Researcher: The target is an Hpt domain-containing protein from Umboniibacter: MAIALEINTSHFKDICCQQADIASSLLSQIRNDLPEISAALNSNNQDEILFAVHRLLGIGRYCGIGQLVVLSQQLESEGMRGTLNHAKLKELKKLSHQLSQWLDESEAWVANNFR

The starting antibody Fv, with heavy (HC) and light (LC) chains each numbered sequentially, is: VH: EVQLQQSGPELVQPGASVKISCKTSGYTFTSNTMHWVKQSHGKSLEWIGGINAGNGETSYKQSFKDKATLTVDKSSSTAYMELNSLTSEDSAVYYCATIWGNYWGQGTLVTVSA VL: DILLTQSPAILSVSPGERVSFSCRASQSVDDDLHWFQQRINGSPRLLIEYAQYRLSGIPSRFSGSGSGTDFTLTINSVESEDIADYYCQQDYSEPLTFGSGTKLEIK

Modelled complex:
């Protein structure tokens, strides 16, 4: 069973200065960037994969998504030692799809969590 | 925006060859594999092979090894598939697809007349 | 070569009904099983990757399940725009293979 993304709402609200408009703008930017990032995870070029992993690590940190942070850190560290774990990369691709799905519903989430 | 634009339809005689082009834009061509897929009328999709656009490495389904030749032109970000020794069984729509099938060309109809 | 067997060949349902598409692999493909939609005169469109992960822009009425050899695509409330052929595809090993397809018709 796939596990739903866990968003640290308090952390994300702090990043957004408690303002719904800022939250919506940031999430819209991530939604617009994510297709390119996800495509790069399928690259034949390991440096492009690691750059995409690094971008996902940043997104995970800003949004407070612990699963994304942990997996991205592990892949980045392993890739710096010269090897990419194919199973972890596959799991990161899955998380990126879950993030994309969550982002499609993000307007409702912002309305429910920012007052 | 990612686009894969294929060359137009081909009507050819048996024994001839055709070369189908797939011109790409909106992504890093040389970092990705281009796949080619055959779809005969009223039938399922059949993977022909793939080419790493960066280093030219190819893989083929065994049944297509002597039928299809995949190449790329890095300077024009264009992939090609050549089909040789055409027979009526080669009449189909042929697709290029990249990024794990996330983006597809519009298809190229090849008709081999008797 | 890994054979993907889709059943049934044709599904005929009324709008709003729940429908399920079956795909069975001749050997385990783990979760390297993907679902495509192809409308008449259209190119294939990737719906679901890795058995259950819906791509951006795909309506939430589509869902996937399974691993190993048995996989299911489900539309929980069919709409008229869902009239299409549906294919499963594996990339666990080369050659990449597709199922024979299931045609969805609306009564």
């Amino acid at each position: 069973m796939a596990i739903a993304l866990e968003i640290n709402t308090s952390h994300f609200k702090d990043i957004c200065c408690q303002q719904a408009d800022i939250a919506s703008s940031l999430l819209s930017q991530i939604r617009n960037d994510l297709p390119e990032i996800s495509a790069a995870l399928n690259s034949n070029n390991q440096d492009e994969i690691l750059f995409a992993v690094h971008r996902l690590l940043g997104i995970g940190r800003y949004c407070g998504i612990g699963q994304l942070v942990v997996l991205s850190q592990q892949l980045e560290s392993e890739g710096m030692r010269g090897t990419l774990n194919h199973a972890k990369l596959k799991e990161l691709k899955k998380l990126s799809h879950q993030l994309s799905q969550w982002l499609d519903e993000s307007e409702a989430w912002v309305a429910n969590n920012f007052r | 925006e990612v686009q894969l634009q294929q060359s137009g339809p081909e009507l050819v005689q048996p024994g001839a060859s055709v070369k189908i082009s797939c011109k790409t834009s909106g992504y890093t061509f040389t970092s990705n594999t281009m796949h080619w897929v055959k779809q005969s009328h009223g039938k399922s999709l059949e993977w022909i092979g793939g080419i790493n656009a960066g280093n030219g490495e190819t893989s083929y389904k065994q049944s297509f090894k002597d039928k299809a030749t995949l190449t790329v032109d890095k300077s024009s970000s264009t992939a090609y598939m050549e089909l040789n020794s055409l027979t009526s069984e080669d009449s189909a729509v042929y697709y290029c697809a990249t990024i794990w099938g996330n983006y597809w060309g519009q298809g190229t109809l090849v008709t081999v007349s008797a | 070569d890994i054979l993907l067997t889709q059943s049934p060949a044709i599904l005929s349902v009324s709008p709003g009904e729940r429908v399920s598409f079956s795909c069975r692999a001749s050997q385990s493909v783990d979760d390297d099983l993907h679902w495509f939609q192809q409308r008449i005169n259209g190119s294939p469109r990737l719906l679901i990757e890795y058995a259950q992960y819906r791509l951006s822009g795909i309506p939430s009425r589509f869902s996937g399940s399974g691993s190993g050899t048995d996989f299911t695509l489900t539309i929980n409330s069919v709409e008229s725009e869902d009239i299409a052929d549906y294919y499963c595809q594996q990339d666990y090993s080369e050659p990449l293979t597709f199922g024979s397809g299931t045609k969805l018709e609306i009564k």

Modeller: Every structure and binding outcome here is computed, not measured.

Researcher: The first trial makes HC Asn32→Arg in CDR-H1 and HC Ile99→Val in CDR-H3. What happens?

Modeller: The pair is predicted to improve binding and becomes the incumbent. HC Asn32 only grazes the target, whereas arginine forms a salt bridge with target Glu48, hydrogen-bonds to the Ala39 backbone and rests against Ser43. Valine loosens isoleucine's contact with target Ala39, and the pose shifts. The new charge pairing is a plausible cause, though neither change is tested alone.

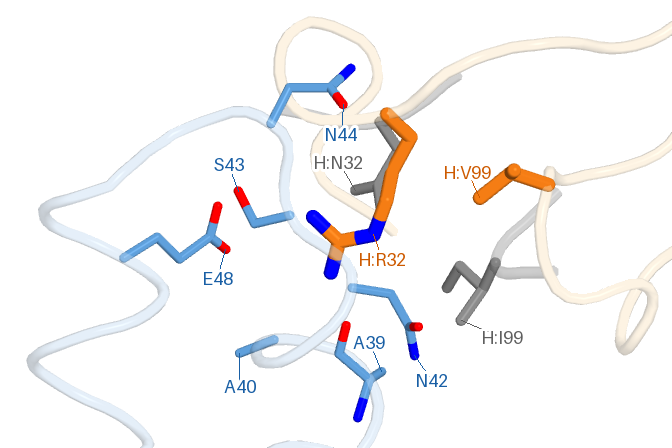
HC Asn32→Arg and Ile99→Val near target Ala39, Ser43 and Glu48, with old side chains gray, new ones orange and target residues blue. These views use one predicted model apiece and draw its polar contacts as dashes; the description keeps to bonds found in a majority of the models.

Researcher: What about LC Tyr50→Phe and Ser56→Gly, both in CDR-L2?

Modeller: These are expected to enhance affinity, and both carry forward. Without the hydroxyl, the ring still lies against target Lys90, Lys93 and Lys94, whose long hydrocarbon stems suit a nonpolar partner. Position 56 remains marginal, but neighboring LC Gly57 gains a backbone hydrogen bond to target Asp104, perhaps through glycine's flexibility. Either change could be responsible.

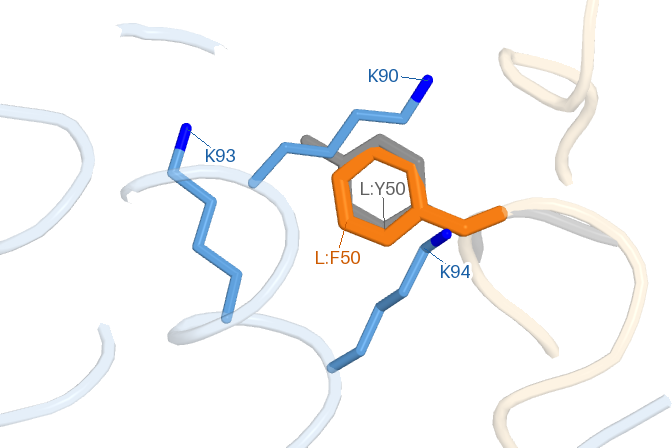
LC Tyr50→Phe beside target Lys90, Lys93 and Lys94.

Researcher: And HC Ser31→Thr in CDR-H1 with LC Gly56→Arg?

Modeller: Predicted binding is essentially unchanged, so the incumbent stays. Threonine keeps serine's hydrogen bonds to target Asn44 and Glu48 and touches Asn45, but drops the backbone bond to Ser43. Arginine pairs with target Asp104 and bonds to the backbone of target Arg31, yet sits near that residue's positive charge. The LC Gly57 bond also disappears, so gains and losses may cancel.

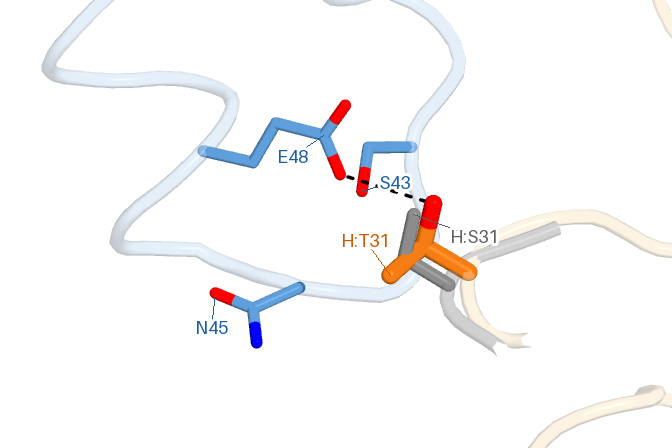
HC Ser31→Thr with target Ser43, Asn45 and Glu48.

Researcher: Suppose HC Ser31→Ala comes with LC Asp31→Lys in CDR-L1.

Modeller: That is predicted to impair binding severely. The variant has no reliable placement, so I can only reason from the incumbent. Alanine lacks the hydroxyl that HC Ser31 offers target Glu48. LC Asp31 forms salt bridges with target Lys90 and Lys94, which would probably repel a lysine.

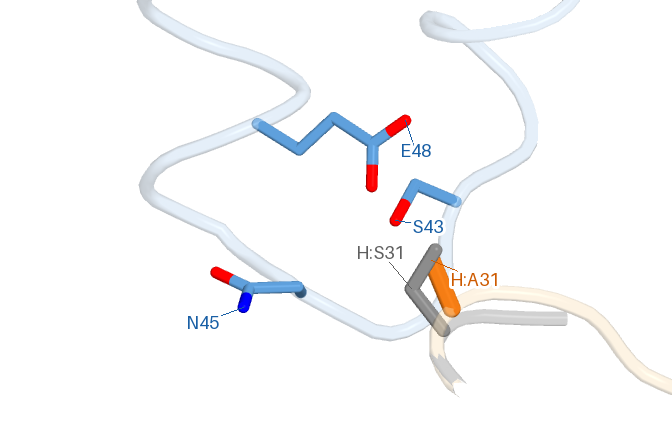
HC Ser31→Ala, laid onto the incumbent's pose, near target Ser43, Asn45 and Glu48.

Researcher: How do HC Asn52→Asp in CDR-H2 and LC Arg54→Ser in CDR-L2 fare?

Modeller: They are computed to be about neutral and are not kept. Aspartate turns a glancing contact with target Asn44 into a hydrogen bond. Serine still touches target Gln101, but the backbone hydrogen bond that LC Arg54 makes there is gone. One bond may offset the other.

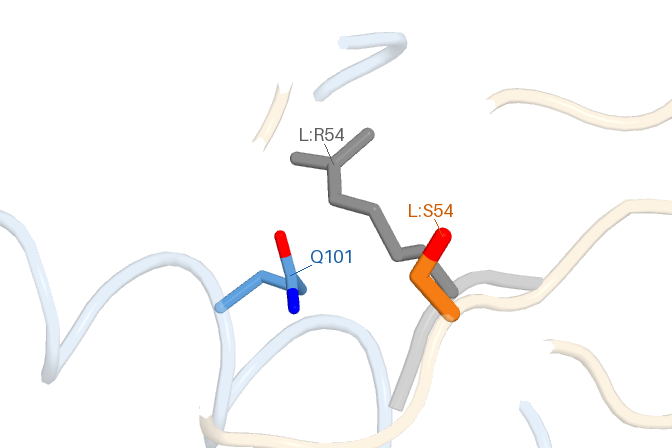
LC Arg54→Ser next to target Gln101.

Researcher: Next is HC Val99→Tyr with LC Leu55→Glu in CDR-L2.

Modeller: Affinity is expected to fall, leaving the incumbent in place. HC Val99 contacts target Ala39 in the incumbent, and the bulkier tyrosine finds no further partner. Glutamate replaces leucine's nonpolar contact with target His97 by a hydrogen bond, while LC Gly57 loses its bond to target Asp104. Partly burying a charge may cost more than the new bond returns.

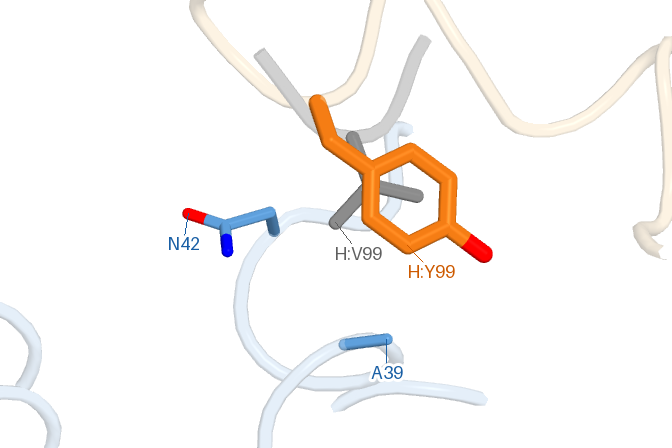
HC Val99→Tyr near target Ala39 and Asn42.

Researcher: What follows from HC Asn52→Tyr and LC Asp32→Lys in CDR-L1?

Modeller: The combination is computed to be strongly unfavorable, with no trustworthy arrangement of the complex. In the incumbent, LC Asp32 forms a salt bridge with target Lys90, so reversing its charge likely brings repulsion. Tyrosine might also crowd target Asn44, which the asparagine only brushes.

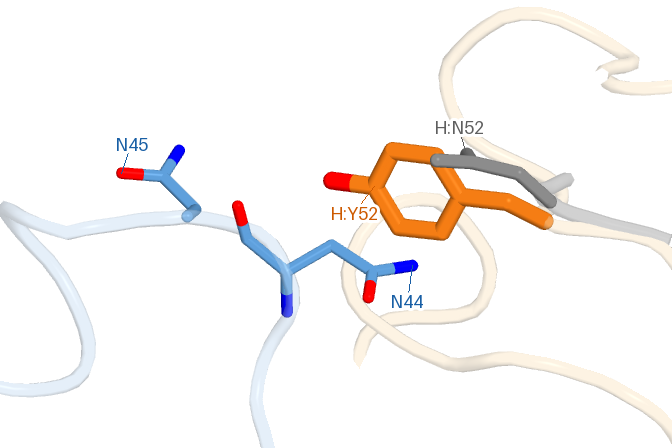
HC Asn52→Tyr, superimposed on the incumbent's pose, beside target Asn44 and Asn45.

Researcher: Take LC Glu49→Asn, in the framework, with LC Phe50→Leu.

Modeller: A large reduction in affinity is expected. Asparagine preserves the hydrogen bond to target His97 and lies against that residue, but removes a negative charge near a lysine-rich helix. Leucine reaches target Lys90 and Lys94 but misses Lys93, suggesting it covers this surface less well than a flat ring.

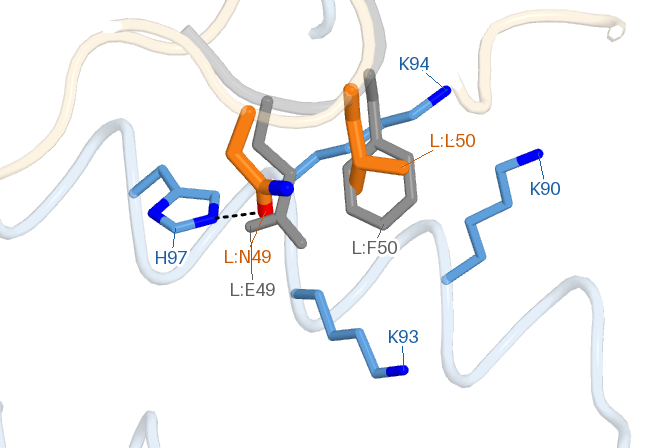
LC Phe50→Leu and Glu49→Asn with target Lys90, Lys93, Lys94 and His97.

Researcher: What of HC Arg32→His together with LC Tyr53→Trp in CDR-L2?

Modeller: This trial is predicted to impair binding. Histidine touches target Asn42 and Ser43, but gives up arginine's hydrogen bond to Ser43 and salt bridge with Glu48. Tryptophan meets the same target residues as tyrosine: Ala2, Lys94, His97 and Gln98. Replacing arginine with a shorter, mostly uncharged side chain looks the likelier cost.

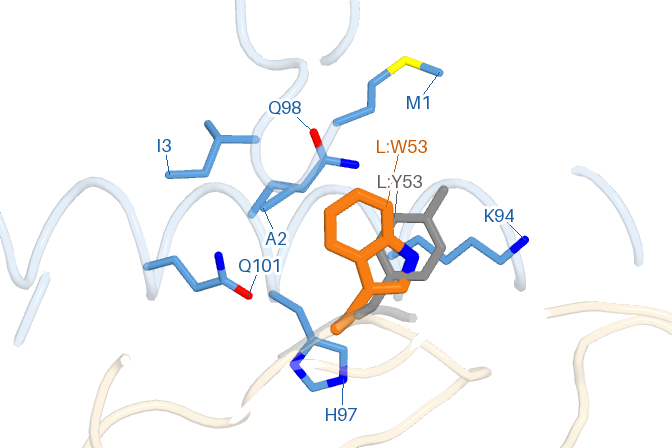
LC Tyr53→Trp among target Ala2, Lys94, His97 and Gln98.

Researcher: And HC Tyr27→Asn with Thr28→His, both in CDR-H1?

Modeller: They are computed to be favorable, and this design takes over as incumbent. Neither original residue has a lasting target contact, nor does the new asparagine. Histidine, however, reaches target Glu48, resting against it and forming a hydrogen bond, while HC Ser31 adds a bond to target Ser43. Another donor for that carboxylate could explain the gain, although position 27 may help by reshaping the loop.

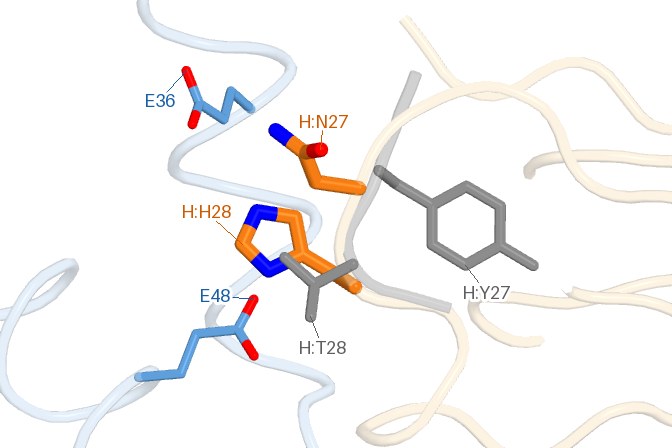
HC Thr28→His and Tyr27→Asn with target Glu36 and Glu48.

Researcher: How about HC Asn52→Ser with LC Phe50→Leu?

Modeller: The prediction is for sharply impaired binding. Serine loses the faint contact with target Asn44, and leucine again misses target Lys93. The pose moves: HC Arg32, Thr98 and Trp100 find new contacts with target Ile49, Asn44 and His86 respectively, but HC Ser31 loses its bonds to target Ser43, and HC His28 no longer rests against target Glu48. Leucine is common to this trial and an earlier steep decline, which casts suspicion on it.

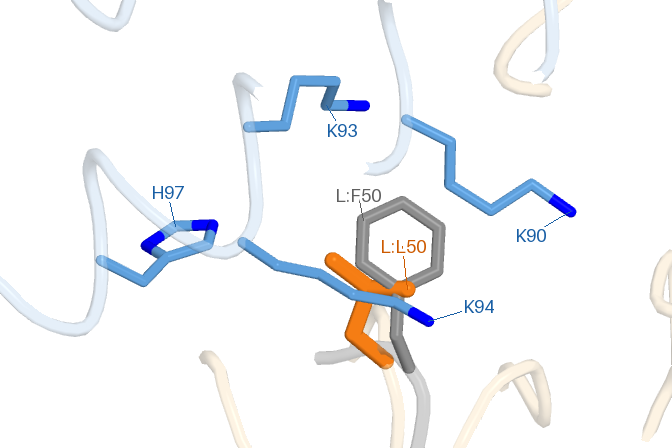
LC Phe50→Leu beside target Lys90, Lys93, Lys94 and His97.

Researcher: Now consider LC Asp31→Gln and Phe50→Trp.

Modeller: These are expected to reduce affinity greatly, and the binder's position becomes uncertain. Neutral glutamine cannot reproduce aspartate's salt bridges with target Lys90 and Lys94. Tryptophan may be too large for phenylalanine's place against those same lysines.

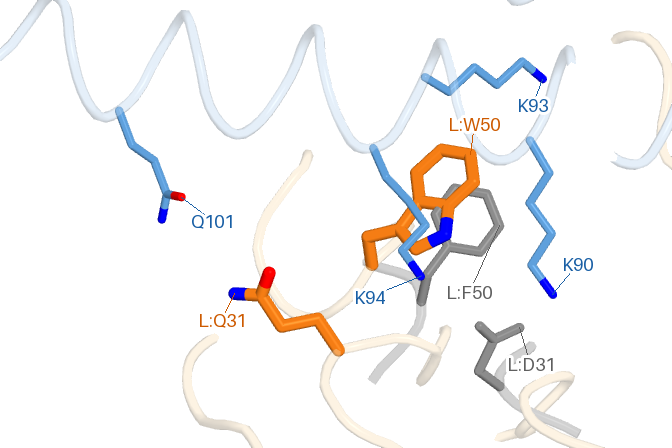
LC Phe50→Trp and Asp31→Gln near target Lys90, Lys93 and Lys94.

Researcher: What do HC Tyr103→Trp in CDR-H3 and LC Tyr53→Arg do?

Modeller: Together they are computed to be highly unfavorable, and no dependable binding mode emerges. HC Tyr103 has no consistent target contact, so any effect there may be indirect. Arginine removes the ring lying against target Ala2, Lys94, His97 and Gln98, and would bring positive charge close to Lys94.

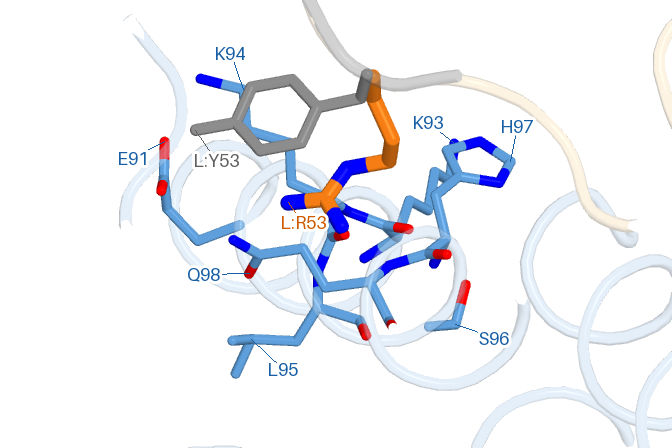
LC Tyr53→Arg, overlaid on the incumbent's pose, near target Lys94, His97 and Gln98.

Researcher: And HC Ser31→Tyr with LC Phe50→Tyr?

Modeller: Binding is predicted to be heavily impaired. HC Tyr31 keeps the backbone bond to target Asn44 and leans against Asn45 and Glu48, but loses serine's bonds to Ser43 and Glu48. HC His28 and Arg32 also lose close contacts, although HC Asn52 gains a bond to target Asn44. LC Tyr50 touches the same lysines as phenylalanine, so the visible disruption centers on CDR-H1, where a large ring may fit poorly.

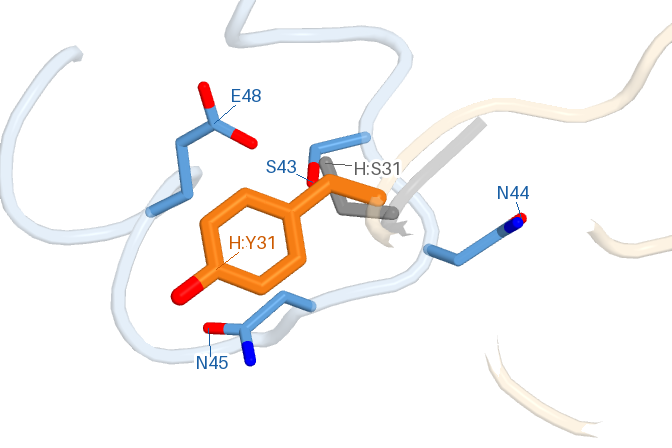
HC Ser31→Tyr with target Ser43, Asn44, Asn45 and Glu48.

Researcher: What happens with HC Asn52→His and LC Phe50→Trp?

Modeller: Expected affinity drops steeply, without a credible docked structure. Histidine adds bulk near target Asn44, and tryptophan adds bulk against the target lysines. Tryptophan gives this result even with LC Asp31 intact, which suggests a poor fit, but it never appears alone.

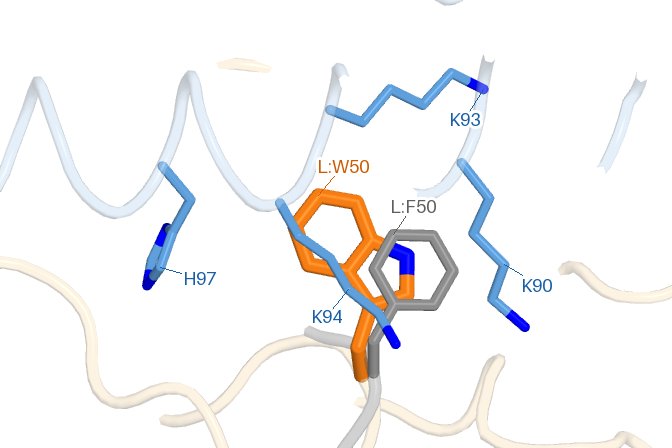
LC Phe50→Trp near target Lys90, Lys93, Lys94 and His97.

Researcher: Suppose the rings trade places, with LC Phe50→Tyr and Tyr53→Phe.

Modeller: The swap is computed to be very unfavorable. Position 50 keeps its lysine contacts, while LC Phe53 retains target Lys94, His97 and Gln98 but loses Ala2. LC Gln52 lets go of target Met1, and HC Ser31 loses a bond to target Ser43. The hydroxyl's location may matter, though these contacts do not fully explain so large a decline.

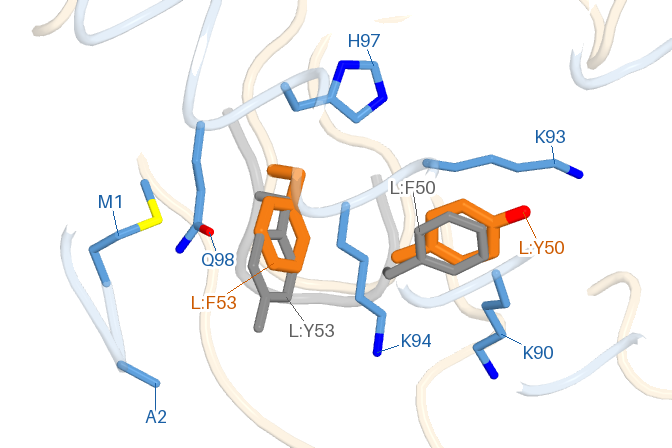
LC Tyr53→Phe and Phe50→Tyr with target Met1, Ala2, Lys90, Lys93, Lys94 and His97.

Researcher: And LC Phe50→Ile with Leu55→Arg?

Modeller: That is predicted to impair binding greatly, and the complex cannot be modelled with any assurance. Branched isoleucine lacks phenylalanine's flat face for the target lysines. Arginine replaces leucine's nonpolar contact with target His97 by a long, charged side chain. Either could be at fault.

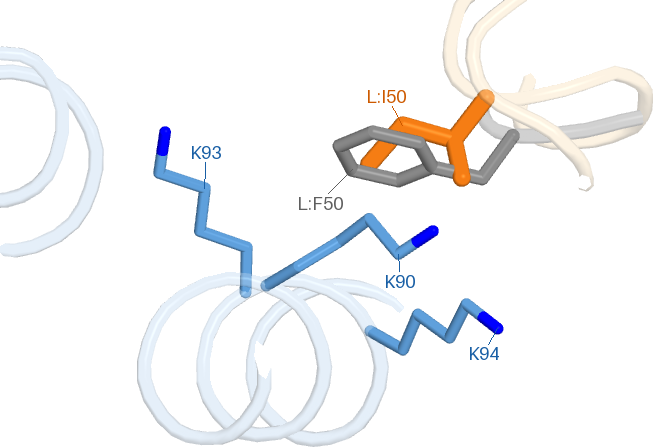
LC Phe50→Ile against target Lys90, Lys93 and Lys94.

Researcher: Which design is best overall?

Modeller: The incumbent carrying HC Tyr27→Asn, Thr28→His, Asn32→Arg and Ile99→Val, with LC Tyr50→Phe and Ser56→Gly. It is predicted to bind far better than the start, with moderate confidence in its interface. Its sequence is: VH: EVQLQQSGPELVQPGASVKISCKTSGNHFTSRTMHWVKQSHGKSLEWIGGINAGNGETSYKQSFKDKATLTVDKSSSTAYMELNSLTSEDSAVYYCATVWGNYWGQGTLVTVSA VL: DILLTQSPAILSVSPGERVSFSCRASQSVDDDLHWFQQRINGSPRLLIEFAQYRLGGIPSRFSGSGSGTDFTLTINSVESEDIADYYCQQDYSEPLTFGSGTKLEIK

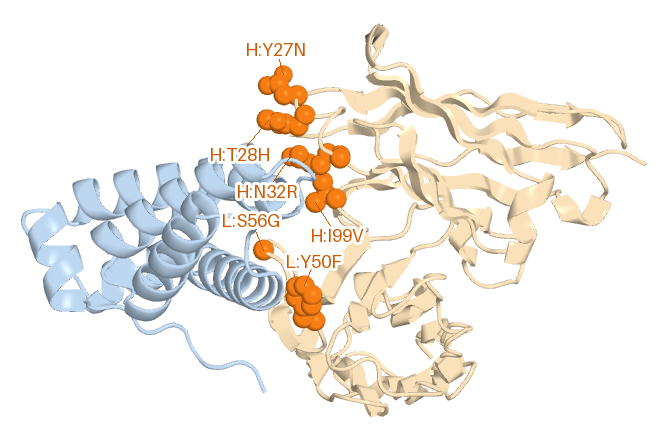
The final complex, with the target pale blue, the binder pale orange and side chains that differ from the start as orange spheres.

Researcher: What does this target want from a binder?

Modeller: Changes come in pairs, so individual preferences are inferences. Around target Ser43, Asn44 and Glu48, the predictions favor hydrogen-bond donors and positive charge: HC His28, a small hydroxyl side chain at HC 31, HC Arg32 and HC Thr33. A compact nonpolar HC Val99 suits target Ala39 and Asn42.

Along the target helix bearing Lys90, Lys93, Lys94 and His97, they favor acidic LC Asp31, Asp32 and Glu49, phenylalanine at LC 50, tyrosine at LC 53 and nonpolar LC Leu55. At the edges, LC Gln52 bonds to the target's N-terminal backbone, LC Arg54 to target Gln101, and the backbone of LC Gly57, beside the flexible Gly56, to target Asp104.

The predictions argue against positive charge facing the lysines, removing the acids there, replacing LC Phe50, charging LC 55, and bulky rings at HC 31 or 52.